# Reading a cupin's surface, one antibody mutant at a time

The target is a cupin type-2 domain-containing protein from Actinomycetes, and the sequence here may be only one domain of it. Cupins are named for their barrel-like fold of β-strands.

Target sequence: MPTIASSATRRFELHGSVFTSYVSPTTSASTELCGWMLEVAPNTPGAEHAVSNEEMLLVLSGRLTVHIDGVSTTLGPGDVAQVPAGSNFRVHTEIDPARVWVATTVGLSAELPDGSTLTPPWAR

The binder is an antibody Fv, one heavy-chain and one light-chain variable domain, numbered sequentially along each chain.

Starting binder: VH: EVQLVESGGGLIQPGGSLRLSCAASGLTVSKHHMHWVRQAPGKGLEWVSVLHVEGDTYYADSVKGRFTISRNNSKNTLYLQMNSLRAEDTAIYYCAREKLGSFLSWGQGTLVTVSS VL: DIQMTQSPSSVSASVGDRVTITCRASQGIASKLAWYQQKPGKAPQLLIYAINRLNSGVPPRFSGSGSGTDFTLTITSLQPEDFASYYCQQSLSYKSATFGGGTKVEIK

The site mixes strands and loops. It has a small greasy patch (A50, V51, A110), acidic residues (E32, D69, E111), a basic one (R124) and a run of small or polar residues (G115, S116, T117, T119). In the starting model, heavy-chain L100 covers the greasy patch, while heavy-chain K99 pairs with target E111 and heavy-chain E54 with target R124. Light-chain R53 pairs with target D69, and light-chain Y94 sits against target V106 and G107.

Both the structures and the binding effects here are computed, not measured. Each mutant below is compared with the current lead, the best design so far.

## Heavy-chain V53→S/L100→N, light-chain S31→D

Q: Would heavy-chain V53→S/L100→N with light-chain S31→D be a step backward for this binder?

A: Yes, binding is predicted to worsen by a wide margin, and the current lead stays. Heavy-chain L100, in CDR-H3, covers target A50, V51, S52, A110 and E111; V53 rests on target T117, and light-chain S31 only grazes A85. The mutant gives no pose worth trusting, so its new contacts can't be read. One likely factor is that polar asparagine suits the greasy patch less well than leucine.

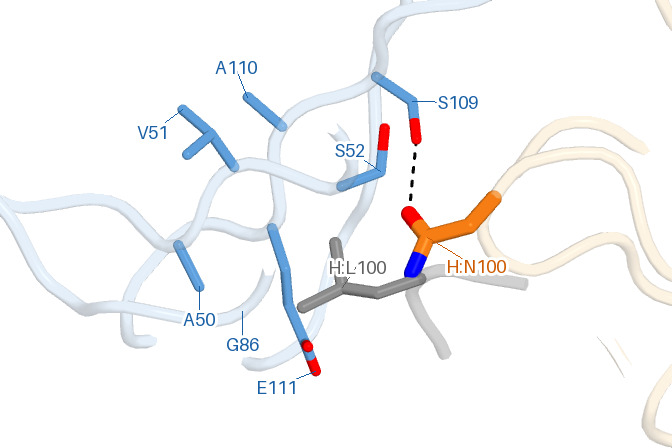
Heavy-chain L100→N near target A50, V51 and A110, with the old side chain gray, the new one orange and the target's residues blue. The close-ups each come from a single predicted structure, whose polar contacts are dashed; only those that persist from model to model count as bonds in the text.

## Heavy-chain R97→Y/L100→T, light-chain Y94→R

Q: Label the heavy-chain R97→Y/L100→T, light-chain Y94→R mutant as gain, loss, or neutral with respect to binding.

A: Loss, and a large one by prediction; the lead is unchanged. Heavy-chain R97 merely touches target G115, but L100 fills the greasy patch and light-chain Y94 lies on target V106 and G107. Again the model settles on no reliable pose. Threonine is smaller and more polar than leucine, which probably leaves the patch poorly covered, though three mutations share the blame.

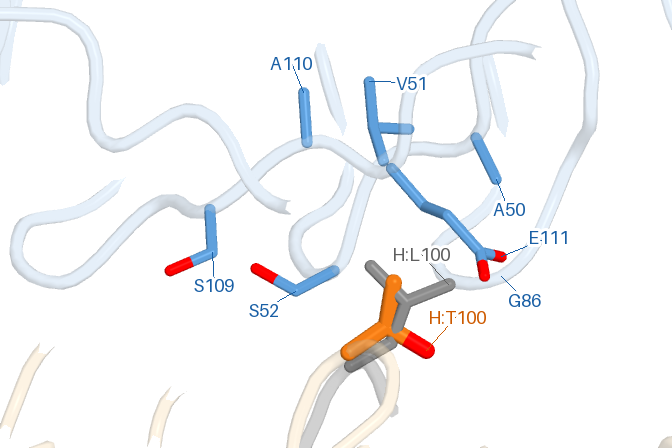
Heavy-chain L100→T beside target A50, V51, A110 and E111.

## Heavy-chain H52→A, light-chain Y94→F

Q: In what direction, if any, would heavy-chain H52→A with light-chain Y94→F move binding to the target?

A: Downward, according to the prediction, so the lead holds. Heavy-chain H52, in CDR-H2, loses its light touch on target R124 when it becomes alanine. Light-chain F94 no longer holds on to target V106 and G107, and heavy-chain L100 gives up E111. Phenylalanine lacks tyrosine's hydroxyl, which may matter here, but the contacts can't separate the two mutations.

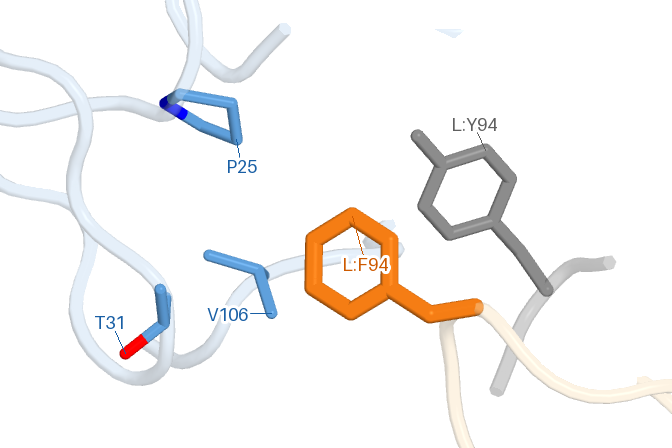
Light-chain Y94→F near target P25, T31 and V106, with the old binder laid onto the new pose.

## Heavy-chain H32→L/K99→R, light-chain Y49→T

Q: Would heavy-chain H32→L/K99→R with light-chain Y49→T be a step backward for this binder?

A: No, a step forward is predicted, and this mutant becomes the current lead. Heavy-chain R99 keeps the salt bridge to target E111 and now also lies against it. Nearby, heavy-chain R97 gains its own salt bridge to E111, and its side chain hydrogen-bonds to the backbone of G115. Heavy-chain L32 grazes G115, S116 and T117 just as H32 did, light-chain T49 loses a faint touch on G86, and L100 leaves E111. Extra positive charge around acidic E111 is the likeliest help.

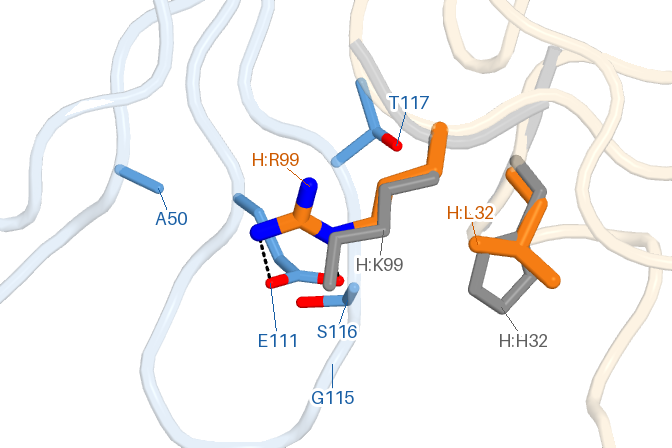
Heavy-chain H32→L and K99→R around target E111, G115, S116 and T117.

## Heavy-chain E54→Y/R99→H, light-chain R53→H

Q: Label the heavy-chain E54→Y/R99→H, light-chain R53→H mutant as gain, loss, or neutral with respect to binding.

A: Loss, predicted to be large, and the lead stays put. Three polar anchors change at once. Heavy-chain E54 bridges to target R124 and hydrogen-bonds to T119, R99 bridges to E111, and light-chain R53 hydrogen-bonds to S87 and to the backbone of A85. No dependable pose emerges. Tyrosine has no negative charge to offer R124, and histidine is a weaker stand-in for arginine's positive charge, so lost charge pairing is a reasonable inference.

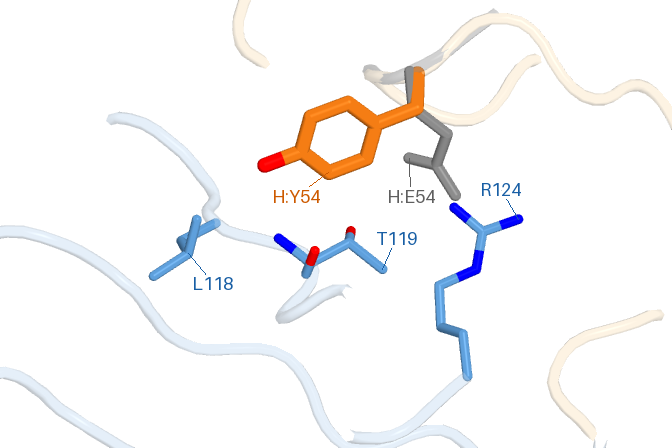
Heavy-chain E54→Y by target T119 and R124, with the mutant laid onto the earlier design's pose.

## Heavy-chain V53→L/R97→Y/L100→D

Q: In what direction, if any, would heavy-chain V53→L/R97→Y/L100→D move binding to the target?

A: Sharply downward, by prediction, leaving the lead in place. Heavy-chain V53 only brushes target T117 and T119, but R97 holds E111 and the backbone of G115, and L100 covers A50, V51, S52 and A110. The mutant's pose is too uncertain to interpret. Aspartate puts a charge where leucine meets greasy neighbours, a plausible source of trouble, and tyrosine can't replace R97's charge.

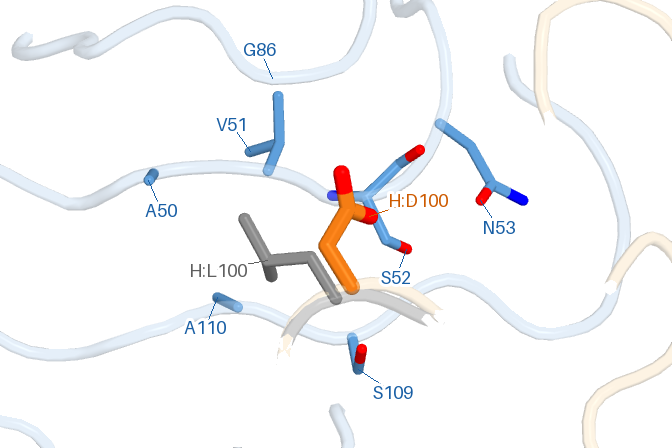
Heavy-chain L100→D over target A50, V51 and A110, with the mutant laid onto the earlier design's pose.

## Light-chain A30→N/Y94→D

Q: Would light-chain A30→N/Y94→D be a step backward for this binder?

A: No, the prediction is a step forward, and this mutant takes over as the lead. Light-chain Y94, in CDR-L3, rests on target G107; D94 swaps that for a salt bridge to R124. Heavy-chain E54 loses its own bridge to R124 in this model. Light-chain N30, in CDR-L1, makes a faint new contact with T105. An acidic side chain near basic R124 is sensible chemistry, though N30's share is unknown.

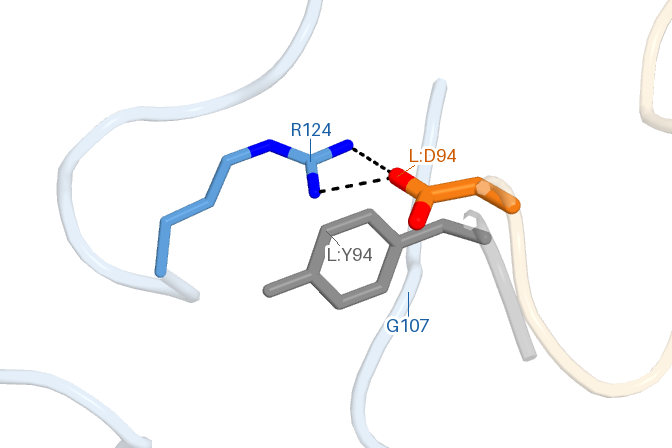
Light-chain Y94→D near target G107 and R124.

## Heavy-chain L100→D, light-chain N30→P/D94→T

Q: Label the heavy-chain L100→D, light-chain N30→P/D94→T mutant as gain, loss, or neutral with respect to binding.

A: Loss, with a large predicted drop, so the lead survives. Heavy-chain L100 is on the greasy patch, light-chain D94 is bridged to target R124, and N30 just reaches T105. The model offers no credible pose for the replacements. Threonine carries no charge for R124, and aspartate again meets the greasy patch, so both are suspects.

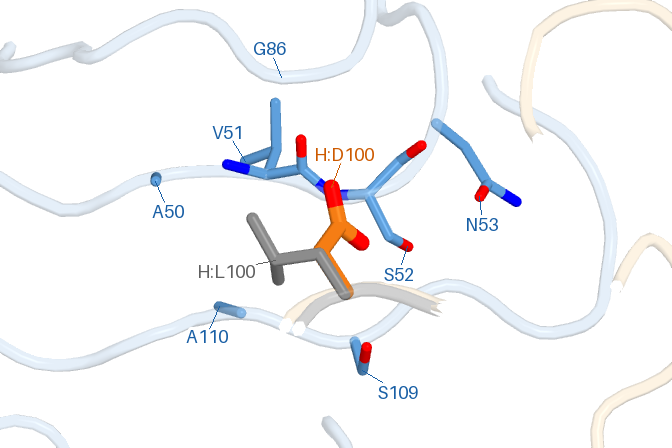
Heavy-chain L100→D by target A50, V51 and A110, with the mutant laid onto the earlier design's pose.

## Heavy-chain R99→K, light-chain S31→A/R53→P

Q: In what direction, if any, would heavy-chain R99→K with light-chain S31→A/R53→P move binding to the target?

A: Downward, the prediction says, and the lead remains. Light-chain R53, in CDR-L2, bridges to target D69, hydrogen-bonds to S87 and the backbone of A85, and lies on G86 and S87. P53 keeps none of this. Heavy-chain K99 still packs against and bridges to E111, while light-chain A31 drops a slight touch on A85. Heavy-chain L100 gains E111 and light-chain D94 gains G107, apparently without making up the difference. Proline's uncharged side chain can't do arginine's job.

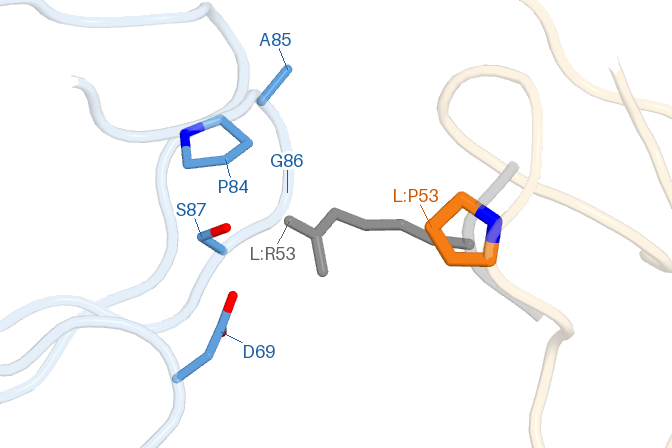
Light-chain R53→P beside target D69, A85, G86 and S87.

## Heavy-chain V53→W/L100→K, light-chain R53→F

Q: Would heavy-chain V53→W/L100→K with light-chain R53→F be a step backward for this binder?

A: Yes, binding is predicted to fall a long way, and the lead is kept. Heavy-chain V53 lightly touches target T117 and T119, L100 covers the greasy patch, and light-chain R53 holds D69, A85, G86 and S87. The mutant has no pose firm enough to read. Lysine brings charge to the greasy patch and phenylalanine removes it opposite D69; either could hurt.

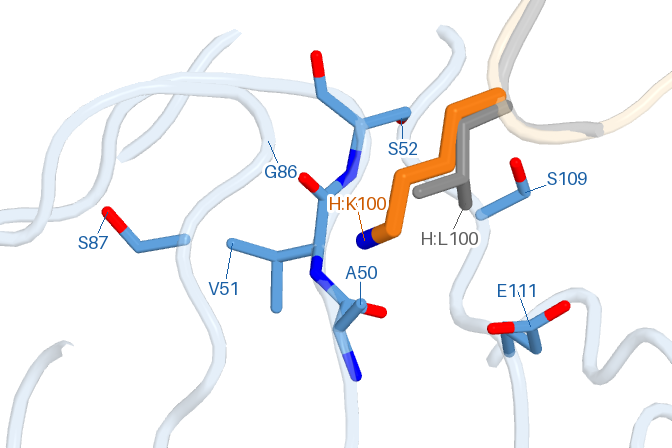
Heavy-chain L100→K near target A50, V51 and E111, with the mutant laid onto the earlier design's pose.

## Heavy-chain L32→H/R99→K, light-chain N30→A

Q: Label the heavy-chain L32→H/R99→K, light-chain N30→A mutant as gain, loss, or neutral with respect to binding.

A: Loss, by prediction, and the lead carries on. Heavy-chain K99 still lies against target E111 but without the salt bridge, and R97 lets go of both E111 and G115. Heavy-chain H32 touches the same residues as L32, and light-chain A30 loses T105. New packing by heavy-chain V53 on T117, L100 on E111 and light-chain D94 on G107 doesn't rescue it. Weaker charge pairing at E111 is the likely cost.

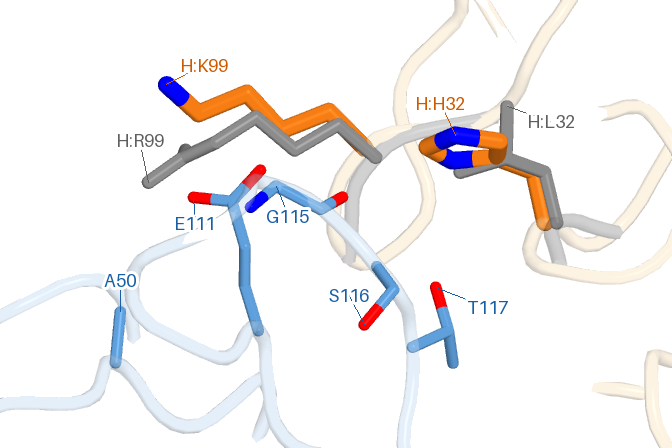
Heavy-chain L32→H and R99→K around target E111, G115, S116 and T117.

## Light-chain T49→Y/I51→V/L92→K

Q: In what direction, if any, would light-chain T49→Y/I51→V/L92→K move binding to the target?

A: Upward, as predicted, making this mutant the current lead. Light-chain L92, in CDR-L3, touches nothing on the target, whereas K92 reaches the edge of E32 and V106. Y49 regains a faint touch on G86, and position 51 makes no contact either way. Heavy-chain E54 recovers its bridge to R124, light-chain D94 now packs on G107, and heavy-chain L100 leaves A110. A positive lysine near acidic E32 is a plausible benefit, but the three mutations aren't separated.

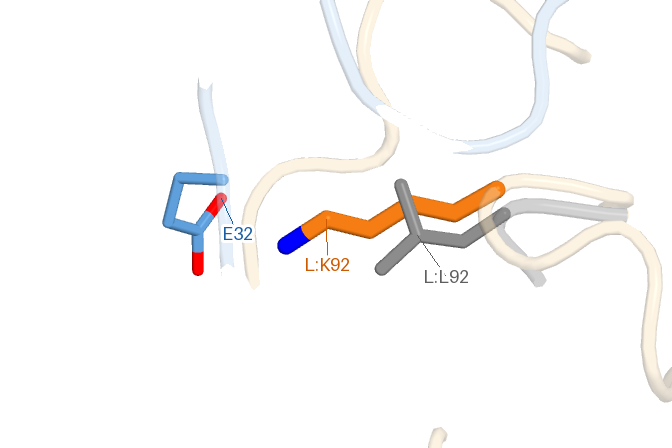
Light-chain L92→K near target E32.

## Heavy-chain V53→L, light-chain R53→G

Q: Would heavy-chain V53→L with light-chain R53→G be a step backward for this binder?

A: Yes, predicted binding worsens greatly, and the lead stands. Heavy-chain L53 does pack on target T117, but light-chain G53 loses every contact R53 had with D69, A85, G86 and S87. Heavy-chain E54 also loses R124, and light-chain D94 loses G107. Gains by heavy-chain L100 on A110 and E111, and by light-chain N30 on T105, don't compensate. Glycine has no side chain to replace arginine's, the likeliest reason.

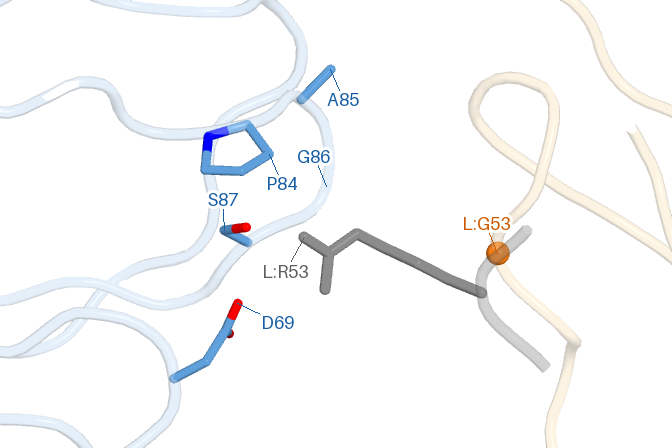
Light-chain R53→G by target D69, A85, G86 and S87.

## Light-chain K32→D/R53→D

Q: Label the light-chain K32→D/R53→D mutant as gain, loss, or neutral with respect to binding.

A: Loss, a large one in the prediction, with no change of lead. Light-chain K32 packs on target S52 and hydrogen-bonds to N53, while R53 bridges to D69. No trustworthy pose comes back. Aspartate at 53 would set negative against negative at D69, which probably contributes.

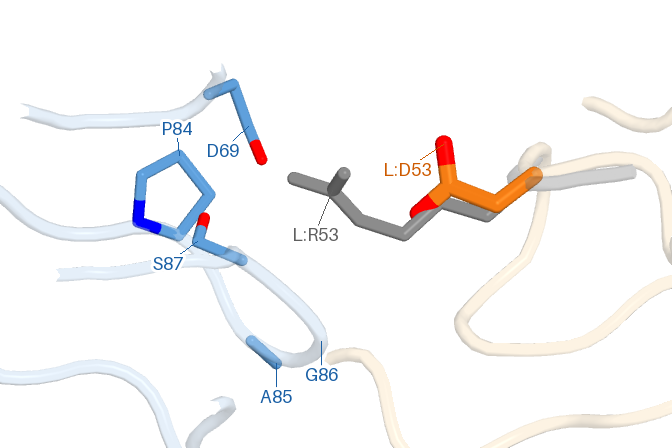
Light-chain R53→D facing target D69, A85 and S87, with the mutant laid onto the earlier design's pose.

## Light-chain Y49→N/K92→Y/D94→G

Q: In what direction, if any, would light-chain Y49→N/K92→Y/D94→G move binding to the target?

A: Downward, on prediction, so the lead is retained. The contacts don't plainly explain it. Light-chain Y92 gains a hydrogen bond to target E32, N49 still grazes G86, and heavy-chain H33 bonds to T119. Heavy-chain L100 regains A110, and light-chain K32 packs on N53. On the other side, G94 barely meets G107. The loss of charge at both 92 and 94 may count for more than the new contacts.

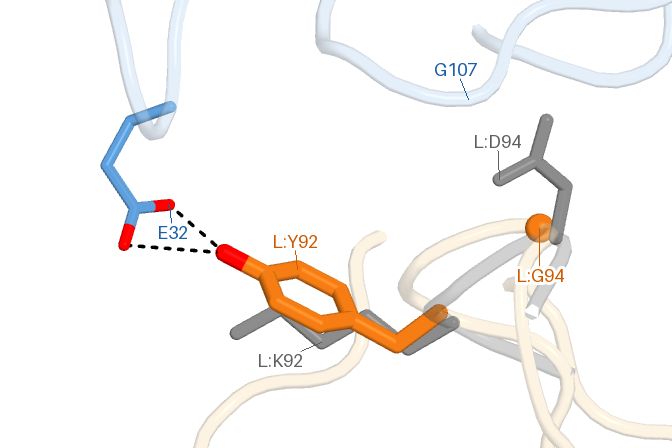
Light-chain K92→Y and D94→G near target E32 and G107.

## Heavy-chain R99→F, light-chain K32→D

Q: Would heavy-chain R99→F with light-chain K32→D be a step backward for this binder?

A: Yes, much weaker binding is predicted, and the lead is untouched. Heavy-chain R99 packs on and bridges to target E111; light-chain K32 holds S52 and N53. The mutant's pose can't be relied on. Phenylalanine is bulky but uncharged, so it can't pair with E111, a probable part of the loss.

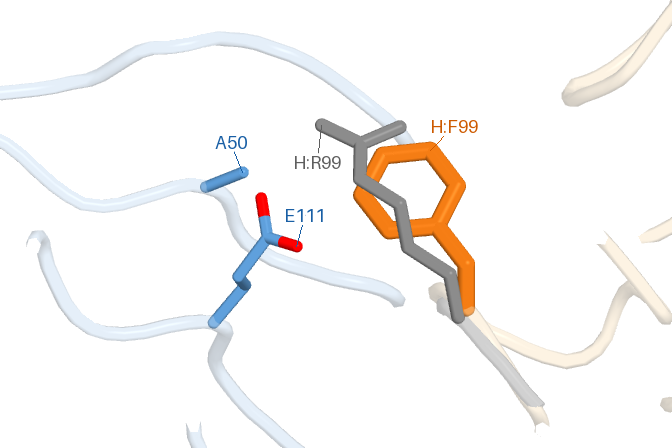
Heavy-chain R99→F by target A50 and E111, with the mutant laid onto the earlier design's pose.

## Light-chain Y49→F/K92→R

Q: Label the light-chain Y49→F/K92→R mutant as gain, loss, or neutral with respect to binding.

A: Neutral; predicted binding is about the same, and the lead isn't replaced. Light-chain R92 forms a salt bridge with target E32, where K92 only brushes it, and F49 touches G86 as lightly as Y49. Both 92 side chains are positive, which may be why so little changes.

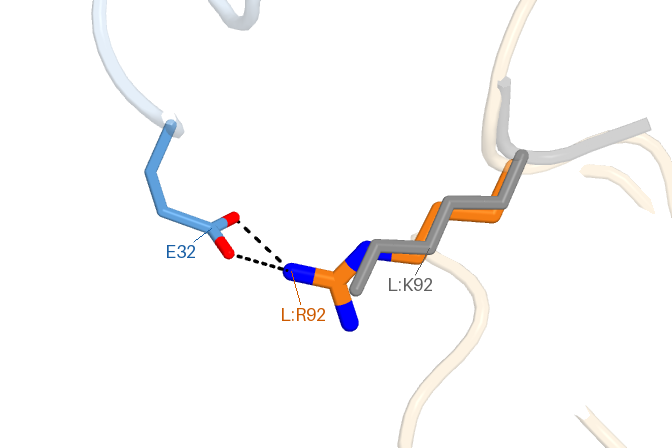
Light-chain K92→R beside target E32.

## The best design, and what this target wants

The overall best is the light-chain T49→Y/I51→V/L92→K mutant, predicted to bind far better than the start. It differs from the start by heavy-chain H32→L and K99→R and light-chain A30→N, I51→V, L92→K and Y94→D.

Best design: VH: EVQLVESGGGLIQPGGSLRLSCAASGLTVSKLHMHWVRQAPGKGLEWVSVLHVEGDTYYADSVKGRFTISRNNSKNTLYLQMNSLRAEDTAIYYCARERLGSFLSWGQGTLVTVSS VL: DIQMTQSPSSVSASVGDRVTITCRASQGINSKLAWYQQKPGKAPQLLIYAVNRLNSGVPPRFSGSGSGTDFTLTITSLQPEDFASYYCQQSKSDKSATFGGGTKVEIK

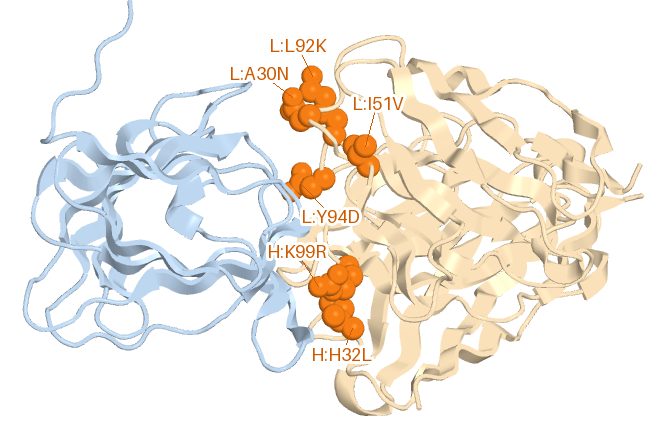
The whole final complex, target pale blue and binder pale orange, with side chains that differ from the start as orange spheres.

The predictions favor a greasy side chain at heavy-chain 100, over target A50, V51 and S52. Asparagine, threonine, aspartate and lysine all appear in heavily losing mutants there, though never alone.

They favor positive charge facing the target's acids: arginine at heavy-chain 97 and 99 for E111, arginine at light-chain 53 for D69, and lysine or arginine at light-chain 92 near E32. At heavy-chain 99, lysine looks second best, while histidine and phenylalanine come with large losses. At light-chain 53, histidine, proline, phenylalanine, glycine and aspartate all sit in losing mutants.

Near target R124 and G107, the acids at heavy-chain 54 and light-chain 94 look worth keeping. Light-chain K32, by S52 and N53, shouldn't become aspartate. Heavy-chain V53 is best left alone, since serine, leucine and tryptophan all arrive in losing company. Light-chain 49 seems tolerant, because its contact is faint in every version.

Most of these mutations were tried in groups, so each lesson is a strong hint rather than a proven rule.